# Nanobody substitutions against a FeoA family protein

Target, a FeoA family protein: MYLASYENDKPCIIENLPDINLLNSLGLRKGSKVSIRSRQFFGGPLVVQIGTRCVAIDKKIAEQIIIKEVH

Starting nanobody (the binder, numbered sequentially): QVQLQESGGGLVQPGGSLRLSCAASGSIEGILFTGWYRQPPGKQREWVATILNGLQIAYADSVKGRFAISRDNAKNTVYLQMNDLKPEDTAVYYCNAESSGESSWGQGTQVTVSS

This is the structural model for those sequences.
């Protein structure tokens, strides 16, 4: 299941992601617990919460991030 | 509820600059982000830039390096500085903010770039 397709305000865990410097600098890695707070309209990025902060992730990059649901 | 008012649009020659303002009022305490969008004549509205509550900024590829979004928390106003304007930047520009899961839009401000 991809991050870009996950429902808003529901926690998930990053299972796999591209190895790119942008994601590392935002603190996203395998095992990170995140949730989607919002999706910017008309092709904009996802607003993703990690811990107490939010980050903007480009939609095309979010389509490459694999997540699993939290049980 | 959040109310948004855009201003700063106008007519400008190619290569020129404008600064748009998006003033927020009402229940502003929970705003997560403010975004700028635009609707070119005869086209769908498209995303331009977003500023998250204090930390990160994102731009559409078509405006990177030319546009700069910023926020003045004391005035509850988000700015879009538009430099090196091109005819394809002609559009009605809208600001958008989300608070408490609800999205708010301004009325829009016209930007026309014409030689």
């Amino acid at each position: 299941m991809y991050l870009a397709s996950y429902e808003n305000d529901k926690p998930c865990i990053i299972e796999n992601l591209p190895d790119i410097n942008l994601l590392n600098s935002l603190g996203l890695r395998k095992g990170s617990k995140v949730s989607i707070r919002s999706r910017q309209f008309f092709g904009g990025p996802l607003v993703v919460q990690i811990g107490t902060r939010c980050v903007a992730i480009d939609k095309k990059i979010a389509e490459q991030i694999i997540i699993k649901e939290v049980h | 509820q959040v109310q948004l008012q855009e201003s700063g649009g106008g007519l400008v020659q190619p290569g020129g600059s404008l600064r748009l303002s998006c003033a927020a009022s009402g229940s502003i305490e929970g705003i997560l982000f403010t975004g700028w969008y635009r609707q070119p004549p005869g086209k769908q509205r498209e995303w331009v830039a977003t500023i998250l509550n204090g930390l990160q900024i994102a731009y559409a590829d078509s405006v990177k390096g030319r546009f700069a979004i910023s926020r003045d928390n004391a005035k509850n106003t988000v700015y879009l500085q538009m430099n090196d304007l091109k005819p394809e930047d002609t559009a009605v520009y809208y600001c958008n903010a989300e608070s408490s899961g609800e999205s708010s839009w301004g009325q829009g401000t016209q930007v026309t770039v014409s030689s």

All structures and binding effects described here were computed, not measured.

## Step 1: Thr50→Glu and Leu52→Pro

In the binder's CDR2, Thr50 hydrogen-bonded to target Gln40, while Leu52 lay against target strand residues Val47, Cys54, Val55 and Ala56. Set against the starting design, the variant was predicted to bind far more weakly and was dropped. It could not be placed reliably on the target. Glutamate may have crowded Gln40, and proline may have distorted the loop.

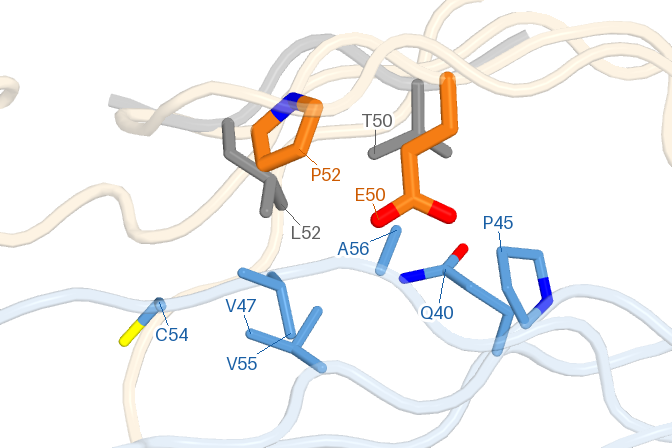
Thr50→Glu and Leu52→Pro near target Gln40, Val47 and Cys54 to Ala56, with old side chains gray, new ones orange and target residues blue. Here and below, any dashes link polar atoms that lie close in one sampled model; a bond that most other predictions lack is treated as absent in the text.

## Step 2: Gln56→Ile and Ala58→Trp

Binder Gln56 (CDR2) rested on target Val55 and Ala56 and hydrogen-bonded to the Ala56 backbone. Binder Ala58 grazed target Pro45 and Ala56. The substitutions were expected to leave the complex about as strong, so the starting design remained the current lead.

Trp58 covered target Val47, Val55 and Ala56, but Ile56 made no lasting contact. Binder Leu52 lost target Val47 and Val55, and binder Phe33 lost Gln40. The new packing probably only offset these losses.

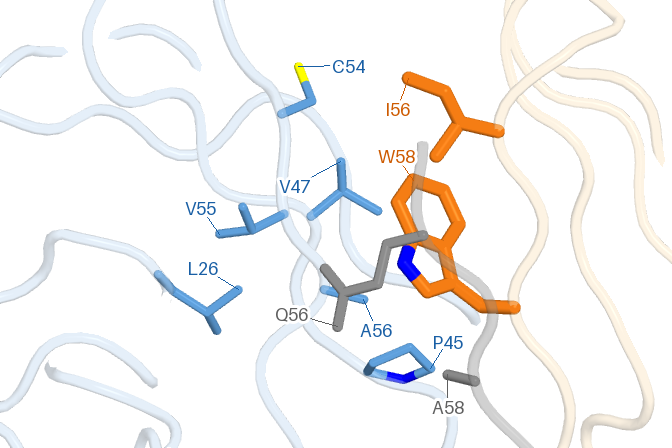
Gln56→Ile and Ala58→Trp with target Pro45, Val47, Val55 and Ala56.

## Step 3: Phe33→Tyr and Leu52→Phe

Binder Phe33 (CDR1) sat against target Ser38, Gln40 and Val47, and binder Leu52 against Val47 and Cys54 to Ala56. Of the two designs, the better predicted binder was the current lead, by a wide margin. The variant gave no trustworthy complex. A rigid ring at position 52 may have fitted the strand surface poorly, although the substitutions were not tested separately.

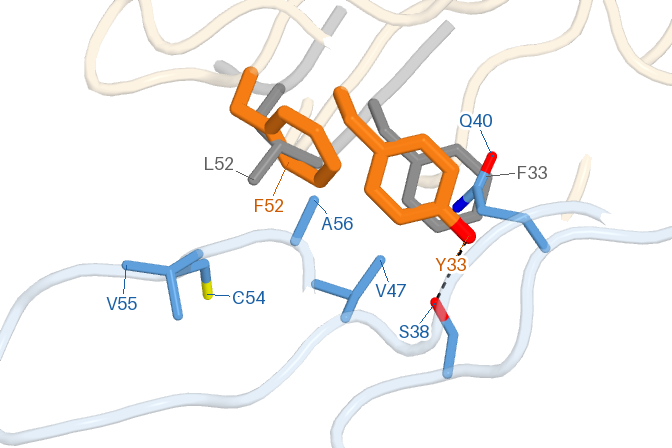
Phe33→Tyr and Leu52→Phe with target Ser38, Gln40, Val47 and Cys54 to Ala56.

## Step 4: Thr50→Gln and Leu52→Val

This step again replaced binder Thr50, the partner of target Gln40, and Leu52, which covered the patch around target Val55. Introduced into the current lead, the pair produced a large predicted loss in binding and was discarded. The binding mode was uncertain. Glutamine is longer than threonine and valine shorter than leucine, so both may have been the wrong size.

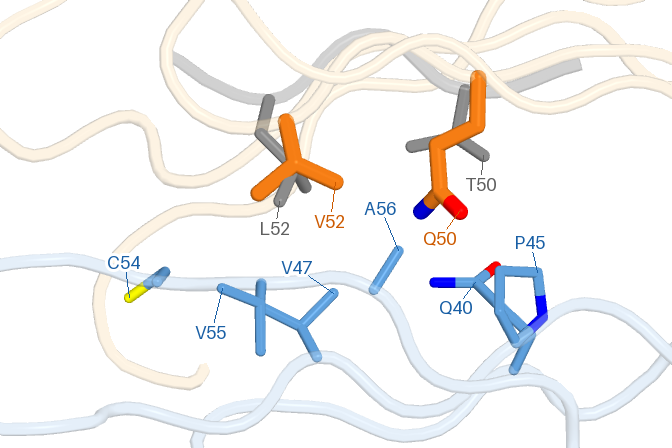
Thr50→Gln and Leu52→Val with target Gln40, Val47 and Cys54 to Ala56.

## Step 5: Glu98→Arg and Ser103→Asn

In the binder's CDR3, Glu98 hydrogen-bonded to target Ser38, and Ser103 touched Phe41 in a target loop. The variant's computed binding was far inferior to that of the current lead, which was retained. No dependable complex emerged. Reversing the charge at position 98 plausibly cost the hydrogen bond and brought repulsion from target Arg37.

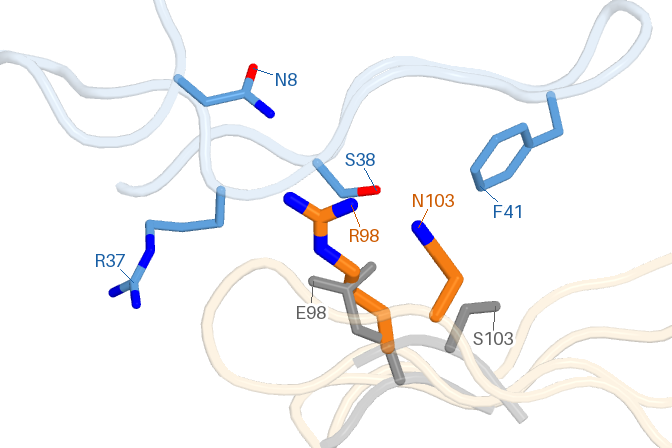
Glu98→Arg and Ser103→Asn with target Arg37, Ser38 and Phe41.

## Step 6: Thr50→Ala and Asn96→Ser

Binder Thr50 bonded to target Gln40, whereas binder Asn96 (CDR3) only brushed target Phe41. These substitutions were expected to weaken the complex and were not kept. The variant's position on the target was unresolved. Alanine has no hydroxyl to offer Gln40, which may have contributed.

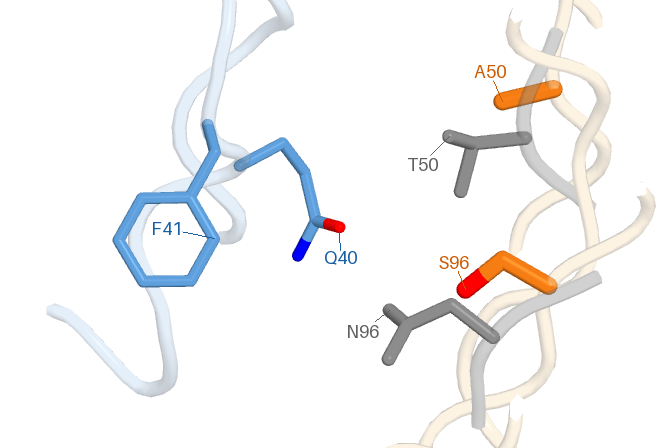
Thr50→Ala and Asn96→Ser with target Gln40 and Phe41.

## Step 7: Leu55→Val and Ala58→Ile

In CDR2, binder Leu55 had no persistent target contact, and Ala58 only just reached target Pro45 and Ala56. Between the current lead and the variant, the better predicted binder was the variant, which became the lead.

Ile58 settled against target Pro45 and Asp58, and binder framework residue Trp47 gained contact with target Gly43. Val55 stayed clear of the target. Isoleucine probably filled space that alanine had left empty, although its effect was not isolated.

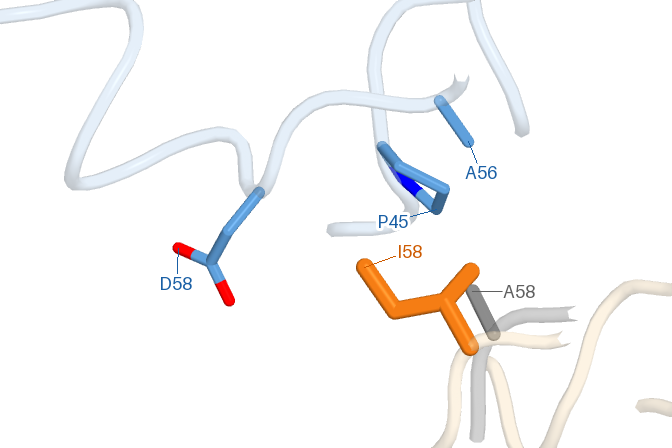
Ala58→Ile with target Pro45, Ala56 and Asp58.

## Step 8: Gln56→Ile and Glu98→Ser

Binder Gln56 hydrogen-bonded to the backbone of target Ala56, and binder Glu98 to target Ser38. Replacing both produced a loss in modelled binding, and the current lead stood.

The binder shifted, with Ile56 meeting target Cys54, Ile58 gaining Ala56 and Ser98 skimming Phe41. Binder Trp47 lost its backbone-to-backbone hydrogen bond with target Phe42 and its contact with Gly43, and binder Leu32 left Arg37. Removing both polar anchors probably let the binder slide.

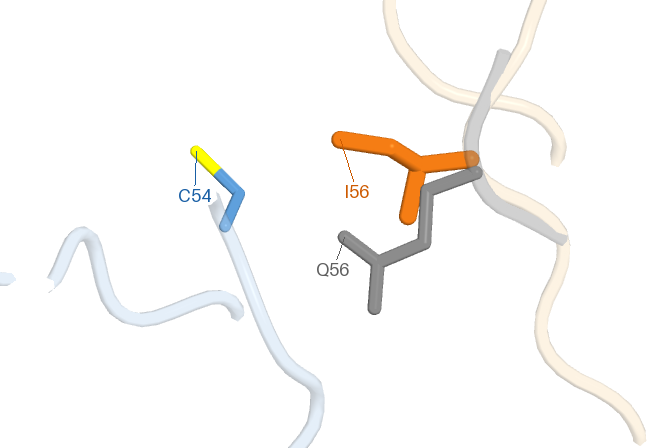
Gln56→Ile with target Cys54, the old binder superimposed on the new pose.

## Step 9: Ile58→Val and Glu98→Ile

Binder Ile58 leaned on target Pro45 and Asp58, and binder Glu98 bonded to Ser38. Compared with the current lead, the variant was predicted to be a far inferior binder and was set aside. It had no well-defined placement. Valine offers less packing surface, and isoleucine cannot hydrogen-bond through its side chain, so either could have mattered.

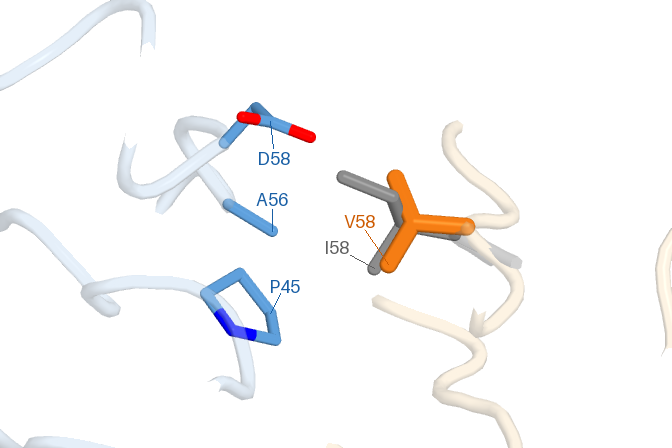
Ile58→Val with target Pro45, Ala56 and Asp58.

## Step 10: Phe33→Tyr and Glu98→Lys

Binder Phe33 contacted target Ser38, Gln40 and Val47, and binder Glu98 also engaged Ser38. The pair was expected to weaken the complex, leaving the current lead in place.

Tyr33 hydrogen-bonded to Ser38 and kept Gln40 and Val47, but Lys98 hardly reached Ser38. Binder Leu32 lost target Arg37, and binder Ser103 lost Phe41. The new bond apparently could not compensate for exchanging an acid for a base near Arg37.

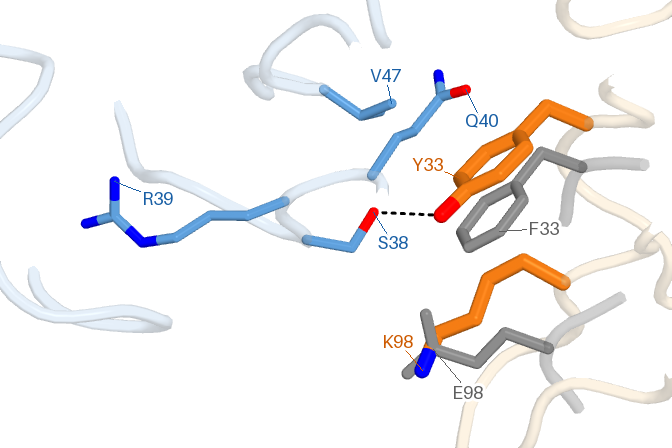
Phe33→Tyr and Glu98→Lys with target Ser38, Gln40 and Val47.

## Step 11: Thr50→Arg and Ser103→Ala

In the current lead, binder Thr50 only lightly touched target Gln40 and Pro45, and binder Ser103 met Phe41. Of the two designs, the lead was by far the better predicted binder and was kept. The variant could not be modelled convincingly on the target. Arginine was probably too large for the space around Gln40.

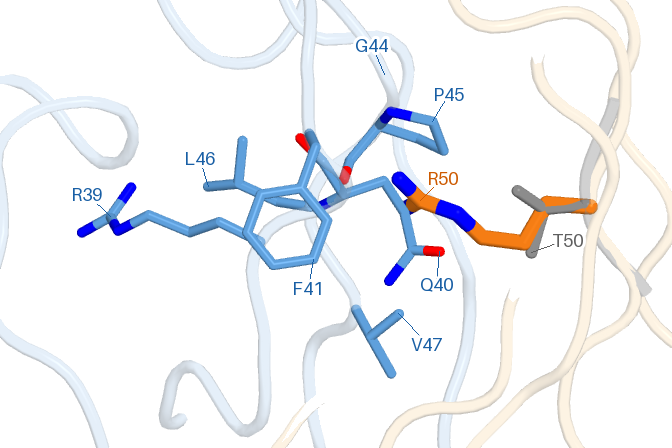
Thr50→Arg with target Gln40, Pro45 and Val47, the variant superimposed on the earlier design's pose.

## Step 12: Thr50→Ser and Glu98→Val

Binder Thr50 lay at the edge of target Gln40 and Pro45, and Glu98 bonded to target Ser38. In the current lead, these substitutions produced a predicted loss in binding and were not adopted.

Ser50 held no regular contact, and Val98 merely brushed target Gln40. Binder Phe33 traded target Ser38 for Pro45, and binder Leu32 lost Arg37. The binder's hold on the Arg37 and Ser38 strand seemed to have loosened.

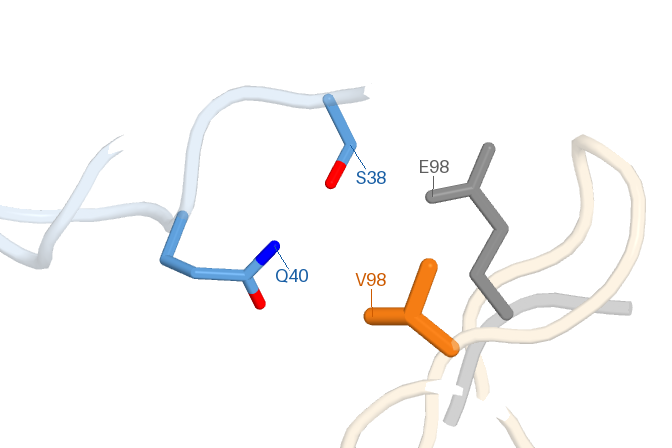
Glu98→Val with target Ser38 and Gln40.

## Step 13: Phe33→Met and Ile58→Pro

Binder Phe33 covered target Ser38, Gln40 and Val47, and binder Ile58 adjoined Pro45 and Asp58. The variant's modelled binding was inferior to that of the current lead, which carried on.

Met33 kept the same partners, while Pro58 touched target Pro45 and Ala56 but not Asp58. Binder Leu32 lost target Arg37, and Trp47 lost Gly43. Proline may have strained the backbone, or flexible methionine may have given less support than a ring.

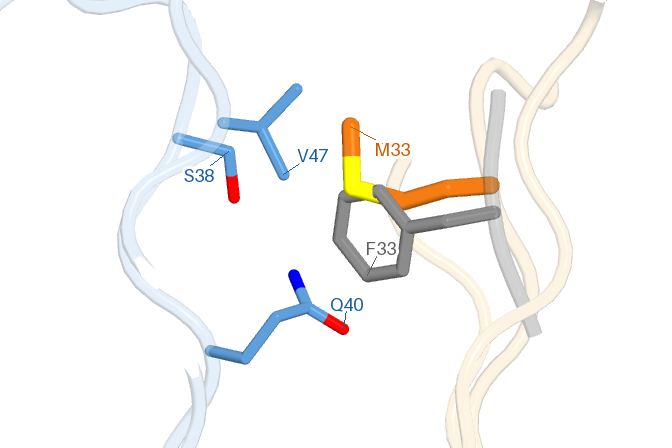
Phe33→Met with target Ser38, Gln40 and Val47.

## Step 14: Phe33→Tyr and Gly101→Arg

Binder Phe33 rested on target Ser38, Gln40 and Val47, while Gly101 (CDR3) made no sustained contact. The substitutions were expected to strengthen the complex, and the variant became the current lead.

Arg101 formed a salt bridge with target loop residue Asp9 and lay against target Arg37 despite their like charges. Binder Glu98 gained a salt bridge with Arg37, perhaps easing that repulsion. Tyr33 kept Gln40 and Val47 but not Ser38. The charge pairs were the likelier source of the gain, since tyrosine had also appeared in two variants predicted to be weaker.

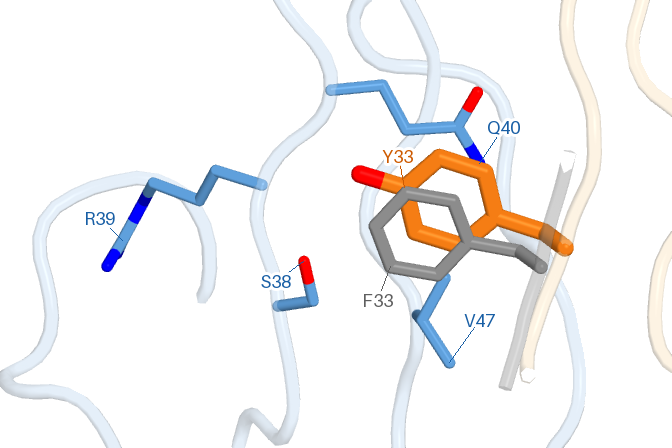
Phe33→Tyr with target Ser38, Gln40 and Val47.

## Step 15: Val55→Gly and Ser103→Val

Binder Val55 stood away from the target, and binder Ser103 touched target Phe41. Of the current lead and the variant, the better predicted binder was the variant, which took over as lead.

Neither new residue kept up a target contact, although binder Leu32 gained target Val47. The contacts did not readily explain the result, and an indirect effect on loop shape was possible.

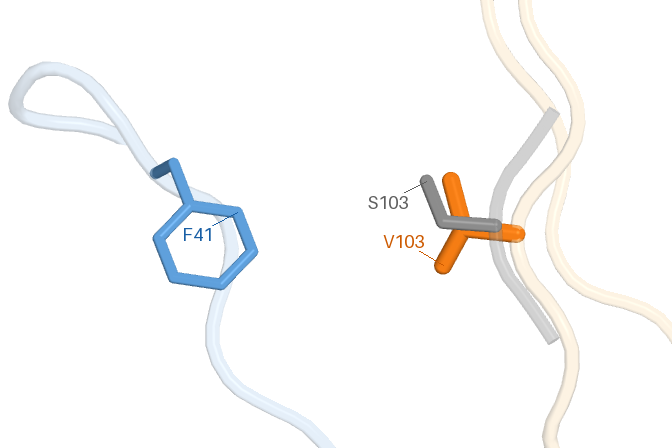
Ser103→Val with target Phe41.

## Step 16: Thr50→Asn and Glu98→Gln

In this lead, binder Thr50 again hydrogen-bonded to target Gln40, and Glu98 engaged both Arg37 and Ser38 of the target. The substitutions produced a large loss in computed binding and were rejected.

Asn50 only grazed target Pro45, and Gln98 scarcely met Arg37. Binder Ile58 gained target Ala56, but Arg101 lost its salt bridge with Asp9, Tyr33 lost Gln40 and Leu32 lost Val47. Glutamine resembles glutamate without the charge, suggesting that this charge helped organize the network, though Asn50 may have shared responsibility.

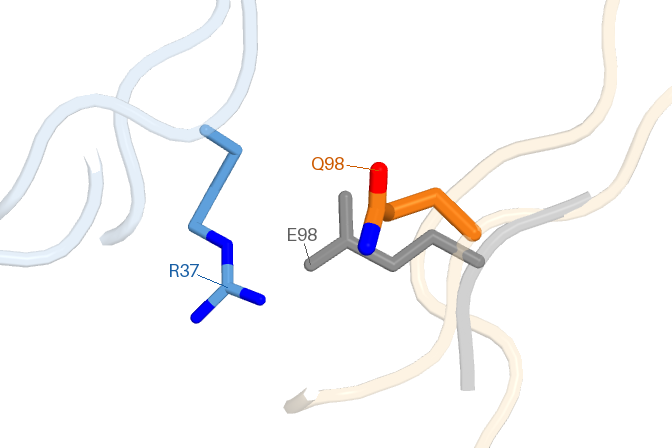
Glu98→Gln with target Arg37, the old binder superimposed on the new pose.

## Final design

The best design came from step 15 and carried Phe33→Tyr, Leu55→Gly, Ala58→Ile, Gly101→Arg and Ser103→Val. It was predicted to bind far better than the starting nanobody, with a confidently modelled interface.

Final sequence: QVQLQESGGGLVQPGGSLRLSCAASGSIEGILYTGWYRQPPGKQREWVATILNGGQIIYADSVKGRFAISRDNAKNTVYLQMNDLKPEDTAVYYCNAESSREVSWGQGTQVTVSS

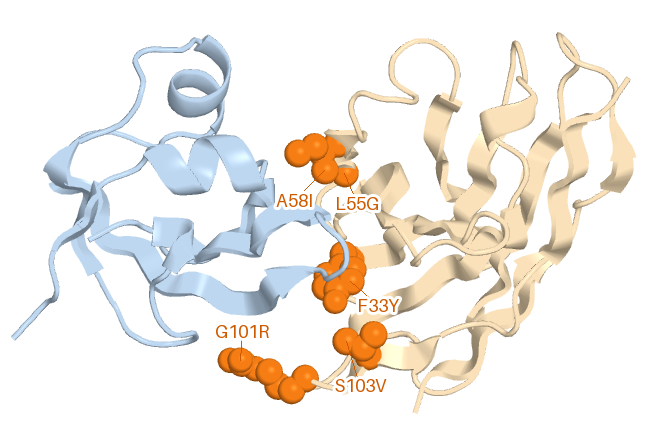
The whole final complex, with the target pale blue, the binder pale orange and side chains that differ from the start as orange spheres.

## What the predictions favored

The predictions favored nonpolar cover for the target's Phe41 to Pro45 segment. Binder framework residues Tyr37, Arg45, Trp47 and Trp105, none of which was varied, supplied it, with Trp47 also bonding to the Phe42 backbone. Isoleucine at binder position 58 extended this cover. Binder Leu32 and Leu52 suited the target strands around Val47 and Cys54 to Ala56, and an aromatic ring at position 33 suited Gln40.

The favored polar anchors were binder Thr50 for target Gln40, Gln56 for the Ala56 backbone, Glu98 for Arg37 and Ser38, and Arg101 for Asp9. Binder positions 55 and 103 needed no direct contact.

The changes to avoid were replacing Thr50, especially with a larger residue, altering the shape of Leu52, and neutralizing or reversing Glu98. Every variant with such a change was predicted to bind more weakly, but substitutions always came in pairs, so each preference remained an inference.